Antibody Fv mutants against an Actinomycetota cold-shock protein

The target was a cold-shock protein from an Actinomycetota bacterium, possibly a single domain of it. The site combined a hydrophobic patch of phenylalanine, isoleucine, valine and tryptophan with surrounding charged residues and loops. All structures and binding effects described here were computed, not measured in a laboratory.

Target sequence: MGTFAATDAPFVEGVLSGLVVEFDSPAGLGYIDSVSGDRYLFHCIAIADGSREITVGQKVLFEIVMRFAKSEAWNIQKND

Starting Fv, numbered sequentially along each chain: VH: QVQLQESGPGLVAPSQSLSITCTVSGFSLTRYIVNWVRQPPGKGLEWLGMINLLGSTNYNSALKSRLSISKDNSKSQVFLKMNSLHTDDTARYYCARSVLYDMDYWGQGTTLTVSS VL: DIVLTQSPASLSASVGETVTITCRASGNLYDILAWYQQKQGKSPQLLVYSADDLEDGVPSRFSGSGSGTQYSLKINSLQPEDFGSYYCQHVAGGRFTFGGGTKLEIK

A model of the two together, with the target as the first chain:
Amino acid sequence: MGTFAATDAPFVEGVLSGLVVEFDSPAGLGYIDSVSGDRYLFHCIAIADGSREITVGQKVLFEIVMRFAKSEAWNIQKND
Amino acid sequence: QVQLQESGPGLVAPSQSLSITCTVSGFSLTRYIVNWVRQPPGKGLEWLGMINLLGSTNYNSALKSRLSISKDNSKSQVFLKMNSLHTDDTARYYCARSVLYDMDYWGQGTTLTVSS
Amino acid sequence: DIVLTQSPASLSASVGETVTITCRASGNLYDILAWYQQKQGKSPQLLVYSADDLEDGVPSRFSGSGSGTQYSLKINSLQPEDFGSYYCQHVAGGRFTFGGGTKLEIK
Repeated sequence: MGTFAATDAPFVEGVLSGLVVEFDSPAGLGYIDSVSGDRYLFHCIAIADGSREITVGQKVLFEIVMRFAKSEAWNIQKND
Repeated sequence: QVQLQESGPGLVAPSQSLSITCTVSGFSLTRYIVNWVRQPPGKGLEWLGMINLLGSTNYNSALKSRLSISKDNSKSQVFLKMNSLHTDDTARYYCARSVLYDMDYWGQGTTLTVSS
Repeated sequence: DIVLTQSPASLSASVGETVTITCRASGNLYDILAWYQQKQGKSPQLLVYSADDLEDGVPSRFSGSGSGTQYSLKINSLQPEDFGSYYCQHVAGGRFTFGGGTKLEIK
């Protein structure tokens, strides 16, 4: 658990690469598989360009946010 | 320490426009969503919209034709504009930060009264 | 959009009682459900996130539960400072939605 500062949000340092493998458009929920083999939940609010839609198969860069050991993808940027 | 503070006109006439500023400190607008939420007197909370890390916005579908949210990262300020005001827009207006689904820090709110 | 229906809309209770407030959803929330407390004249404060996780500093007499379309906030051994309004909140399709609120008054 590496935090940047005492008042920082629960951001995990580092940018990951991955691929969108699922997306449920009505819920706005999906999953990203990282290149390291881990799967992360995301919500469309975390897509940085503000589009609420993302295509299965889209390559992405993303960060991880943690709250009480639950992790989720954040700051998801399309990486074509 | 995280703080948000709203500043607005207090009293506005019907049909005119509202502009409210949320000034933040203790966190970067490039890392967090800022939400706008209002509360009419004696009533519940109503989400108005949000602006994300890169300045993209999303709005309450019932109000989106009248709303505009923008920000200036260098000034740590978020702006709410609402056009075509009517008396039903009388409320306390809050800004609140989120990173996922929950709003962990709120401003104290600013009251807008829409009256002739 | 998801509709959140809170019940009851208001209730009266005495200090020391246990109360339960419910939030019913028009569709699955996937445990993306927060509870807020708003004391008279104050801003809302986050109590519970992810349906059942307490925010730091929230007394253990508060607990959240539920799944799917039914969620609850329970307050054990009600204290004088717990009176106020309570709101549930969800995010779907990039939009945040609040329940209608529950006003908790001293009997």

In the starting model, heavy CDR-H3 covered target Val65, Glu72 and Trp74, acidic residues from both chains paired with target Arg67, and light CDR-L3 lay near target Ile45 and Arg52. Each mutant was compared with the parent sequence, meaning the best design up to that point.

After heavy N58S, predicted binding improved. Asn58, in CDR-H2, had rested against target Arg52, which the shorter serine only grazed. Heavy Tyr32 also left target Ala9, light Ile32 left target Leu29, and the light Gly93 backbone lost its hydrogen bond to Arg52. These losses did not explain the gain, though Arg52 may have benefited from more room. This mutant became the parent sequence.

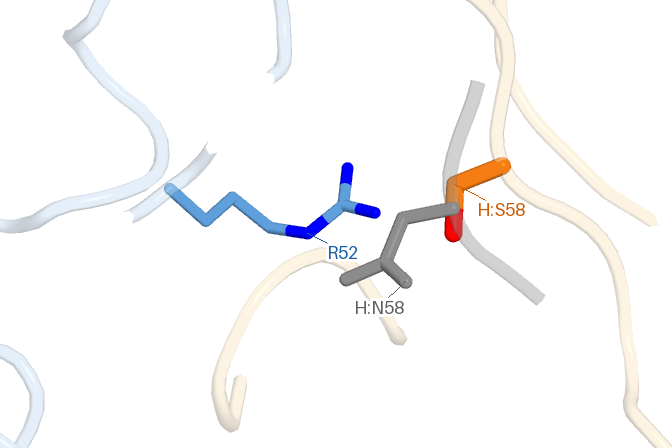
Heavy N58S beside target Arg52, with the old side chain gray, the new one orange and target residues blue. These views use one predicted model apiece and draw its polar contacts as dashes; some don't hold up in repeat predictions, and the text doesn't count them.

Heavy Y101G gave a large loss in predicted affinity. Tyr101, in CDR-H3, had lain against target His43 and Glu72 and hydrogen-bonded to the latter. Glycine offered neither a ring nor a hydroxyl and probably loosened the loop. The mutant could not be placed reliably on the target.

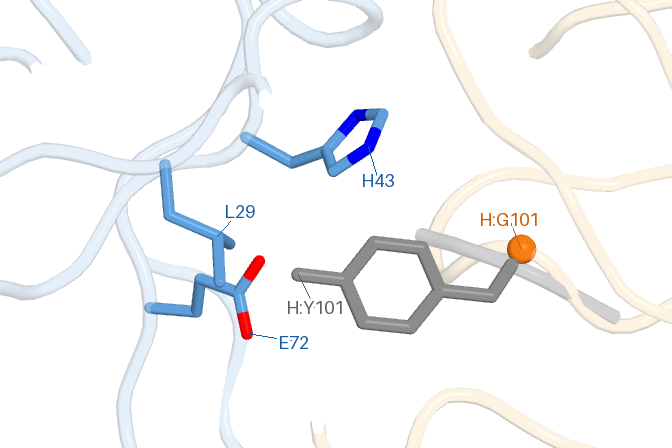
Heavy Y101G laid onto the parent pose, with target Leu29, His43 and Glu72.

The predicted effect of heavy S58T on affinity was detrimental. Threonine's extra methyl group restored contact with target Arg52, and the light Ile32 and Gly93 contacts returned. However, heavy Ile33 and light Phe96 both came away from target Ile45, and light Arg95 sat close to the like charge of Arg52. That trade plausibly accounted for the decline.

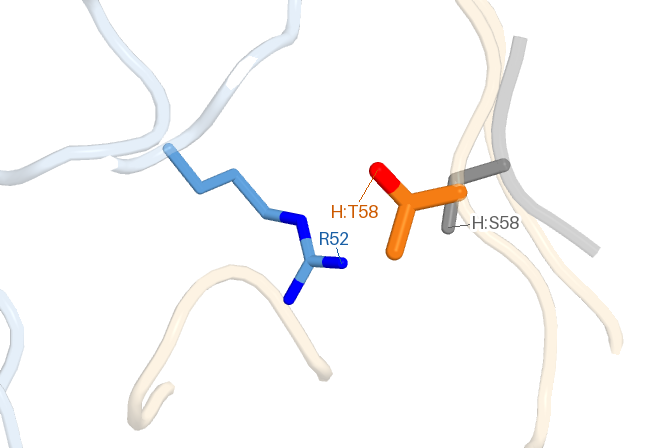
Heavy S58T beside target Arg52.

Heavy S56N + light F96I was expected to leave the Fv far less able to bind. Ser56, in CDR-H2, had skimmed the target loop from Ala48 to Gly50, while Phe96, in CDR-L3, had leaned on target Ile45. No dependable binding pose emerged. Asparagine may have crowded the loop, or isoleucine may have covered Ile45 less well than the ring, but the changes were not tested separately.

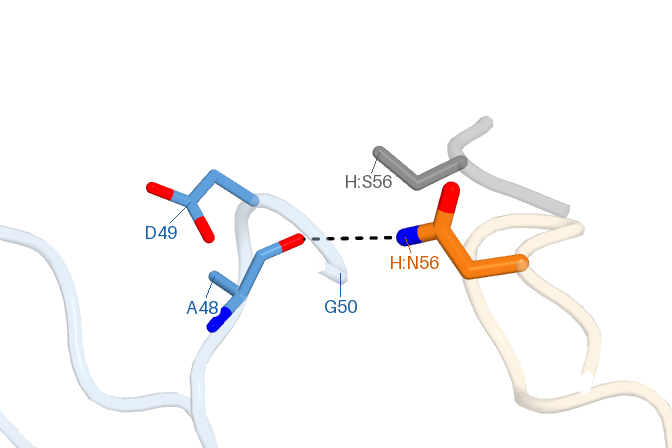
Heavy S56N with target Ala48, Asp49 and Gly50.

With light Y30W + Y49W, the modelled interface was much less stable. Tyr30, in CDR-L1, had covered target Ala27 and Leu29, and framework Tyr49 had lain along target Arg67 and Phe68. The mutant's position on the target was uncertain. Tryptophan kept both positions aromatic, but its larger ring system may not have fitted at one or both.

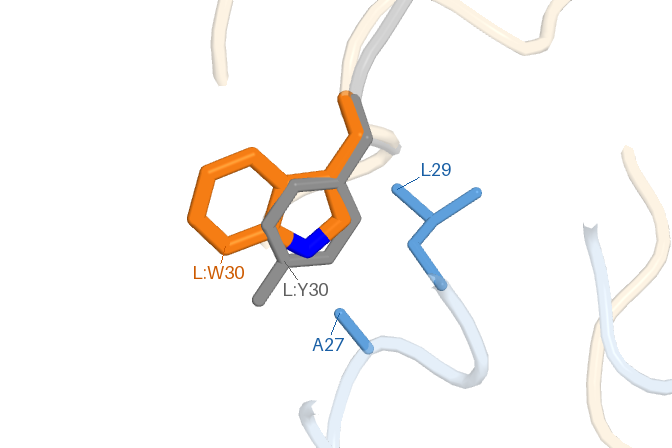
Light Y30W laid onto the parent pose, with target Ala27 and Leu29.

Predicted binding deteriorated sharply after light Y30I. The tyrosine's contact with target Ala27 and Leu29 gave way to a model with no trustworthy pose. Hydrophobicity alone was apparently not enough here, perhaps because a short, branched side chain could not cover the same surface as a flat ring.

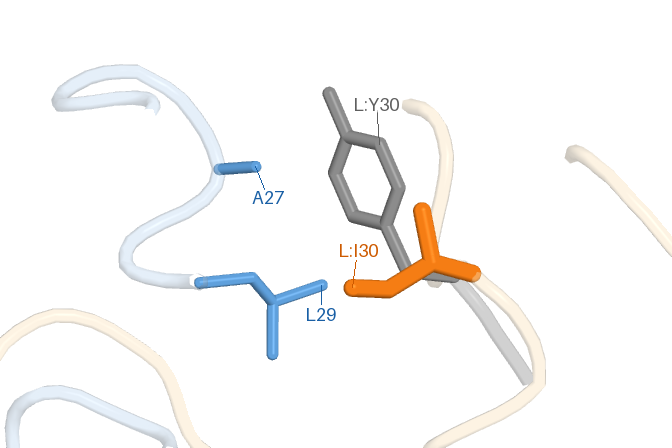
Light Y30I laid onto the parent pose, with target Ala27 and Leu29.

Heavy Y101K showed a steep drop in computed affinity. Lysine could in principle have paired with target Glu72, but no convincing complex formed. Together with the glycine mutant, this suggested that the site needed tyrosine's rigid ring against target His43 and Glu72, its hydrogen bond, or both.

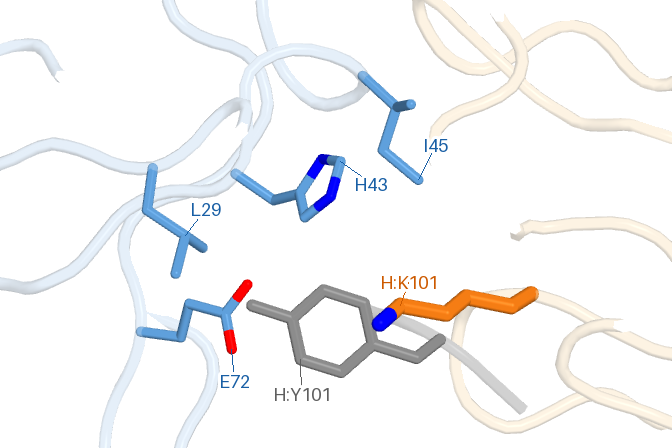
Heavy Y101K with target Leu29, His43, Ile45 and Glu72.

Heavy M50S was predicted to be strongly detrimental to affinity. Met50, at the base of CDR-H2, had reached target Ile45, and the mutant found no settled position. A small polar serine probably left a gap beside this hydrophobic residue.

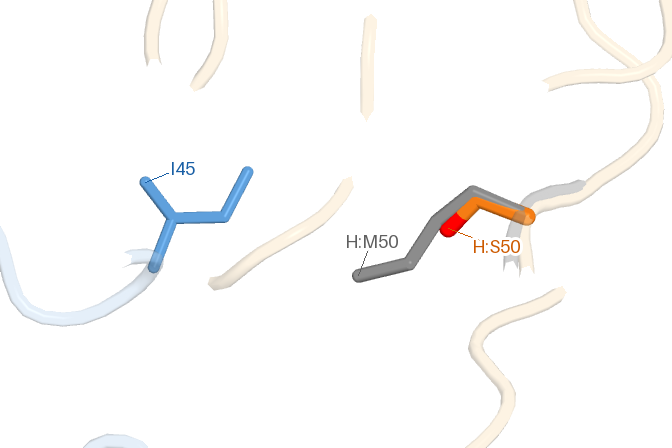
Heavy M50S laid onto the parent pose, with target Ile45.

Heavy D102G left the Fv much less able to bind, according to the prediction. Asp102, in CDR-H3, had formed a salt bridge with target Arg67, and without it the binding pose was poorly defined. Loss of the charge was a likely cause, although glycine could also have made the loop too flexible.

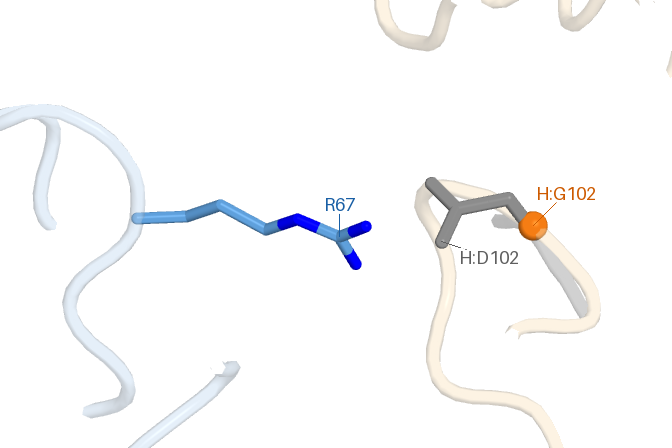
Heavy D102G laid onto the parent pose, with target Arg67.

After light L54V, the modelled interface was more stable. Leucine and valine alike made only glancing contact with target Phe68, so the contacts did not explain the result. The smaller residue may have adjusted CDR-L2, where neighboring Asp53 and Glu55 faced target Lys70 and Arg67. The change joined heavy N58S in the parent sequence.

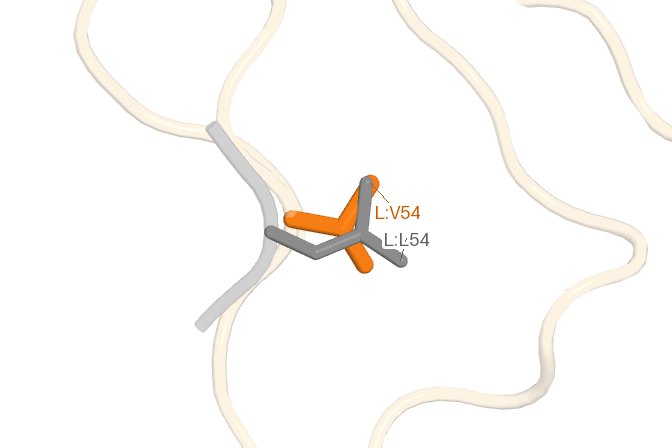
Light L54V, with no target residue close enough to be drawn.

Following heavy L100Y + light G94E, predicted binding fell markedly. Leu100, in CDR-H3, had nestled among target Val65, Glu72 and Trp74, while Gly94, in CDR-L3, had just brushed target Arg52. The mutant had no reliable pose, despite the chance of a glutamate pairing with Arg52. Tyrosine may have been too large, or the new charge poorly placed, and neither change could be singled out.

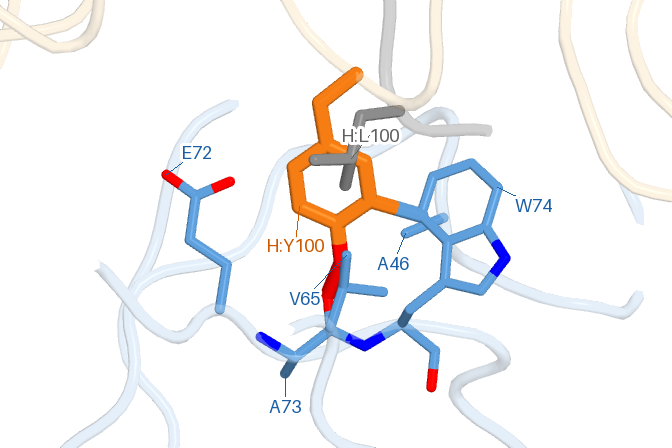
Heavy L100Y with target Ala46, Val65, Glu72, Ala73 and Trp74.

Light E55Q + V91N brought a large loss in expected affinity. Neutral Gln55 reduced the salt bridge with target Arg67 to a hydrogen bond. In CDR-L3, polar Asn91 stayed in marginal contact with target His43 and Ile45, as valine had. Heavy Ser56 and light Gly93 gained hydrogen bonds to target Asp49 and Arg52 respectively, but light Arg95 also approached Arg52. The lost charge pair, the added polarity and the repulsion could each have contributed.

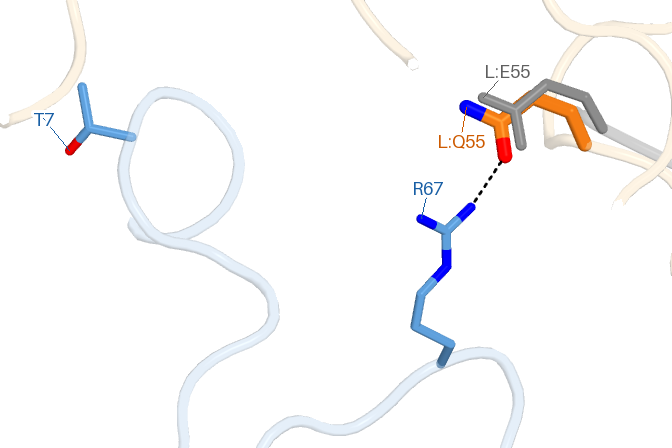
Light E55Q with target Thr7 and Arg67.

The computed effect of heavy S58N, a return to the starting residue, was highly detrimental. Asparagine again pressed against target Arg52. Heavy Ser56 and light Gly93 gained hydrogen bonds to the target backbone, and light Ile32 regained target Leu29. Meanwhile heavy Arg31 lost its salt bridge to target Glu13 and its backbone hydrogen bond to target Trp74, and heavy Ile33 left target Ile45. As with threonine, closer contact with Arg52 seemed to come at the expense of Ile45.

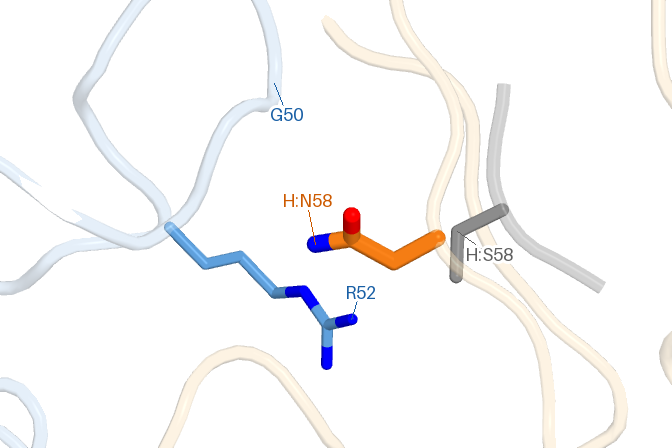
Heavy S58N with target Gly50 and Arg52.

Heavy Y32M was expected to make the Fv a far poorer binder. Tyr32, in CDR-H1, had sat against target Phe11, whereas methionine made no lasting contact. The pose shifted, separating heavy Val99 from target Phe11 and Val65, and heavy Arg31 from target Glu13. The aromatic pairing had probably anchored this side of the interface.

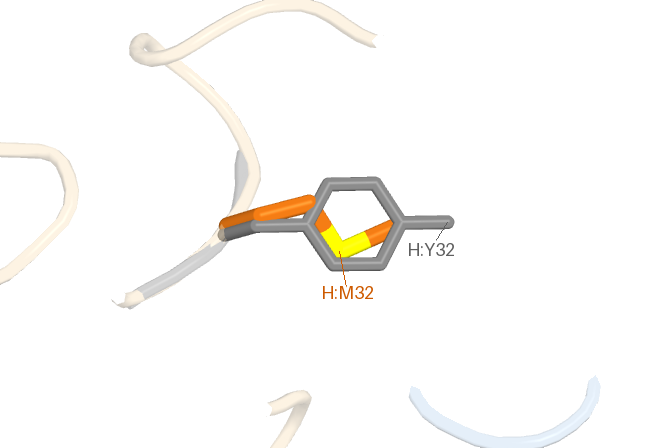
Heavy Y32M with the parent Fv laid onto the new pose and no target residue close enough to be drawn.

With heavy S58N + light G94L, the predicted interface was much more stable. Gly94 had scarcely reached target Arg52, but leucine lay against target Cys44, Ile45 and Arg52, and light Val91 closed onto Ile45. Asn58, replacing a serine that had grazed Arg52, made no consistent target contact. Because S58N alone had done badly in the same parent sequence, the gain pointed to Leu94, which probably filled an empty hydrophobic space. Leu94 was not tested with Ser58. Both changes were kept.

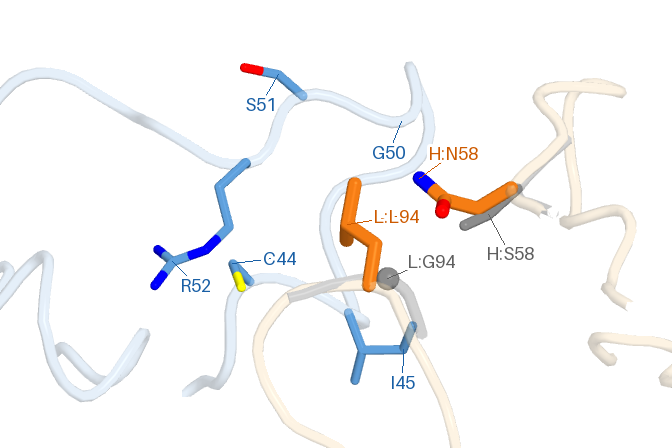
Heavy S58N + light G94L with target Cys44, Ile45, Gly50, Ser51 and Arg52.

This mutant was the best design overall, with a confidently modelled interface and far better predicted binding than the start. With heavy position 58 back to asparagine, it differed from the starting Fv only by light L54V + G94L.

Final sequence: VH: QVQLQESGPGLVAPSQSLSITCTVSGFSLTRYIVNWVRQPPGKGLEWLGMINLLGSTNYNSALKSRLSISKDNSKSQVFLKMNSLHTDDTARYYCARSVLYDMDYWGQGTTLTVSS VL: DIVLTQSPASLSASVGETVTITCRASGNLYDILAWYQQKQGKSPQLLVYSADDVEDGVPSRFSGSGSGTQYSLKINSLQPEDFGSYYCQHVAGLRFTFGGGTKLEIK

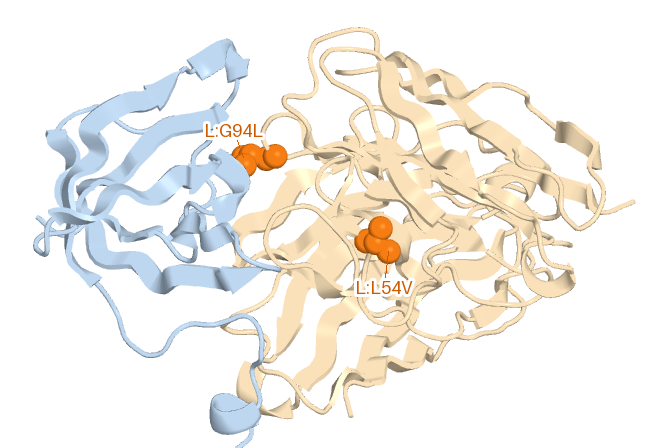
The final complex, with the target pale blue, the Fv pale orange and side chains that differ from the start shown as orange spheres.

Overall, the predictions favored close hydrophobic cover of target Ile45, supplied by light Leu94 and Val91 and heavy Ile33, with methionine retained at heavy 50. They favored tyrosine at heavy 32 against target Phe11, at heavy 101 against target His43 and Glu72, and at light 30 over target Ala27 and Leu29. Aliphatic heavy Val99 and Leu100 covered target Val65 and Trp74. Target Arg67 called for acidic partners, most clearly heavy Asp102 and possibly light Glu55, while light Asp53 paired with target Lys70 and heavy Arg31 with target Asp8 and Glu63. Valine was preferred to leucine at light 54, for unclear reasons.

The predictions argued against replacing those tyrosines, putting a small polar residue at heavy 50, or removing the acid at heavy 102. Larger aromatics at light 30, light 49 and heavy 100 fared badly, though only in combined changes. Pressing heavy 58 against target Arg52 was also disfavored, and extra peripheral hydrogen bonds did not appear to make up for lost contact with Ile45.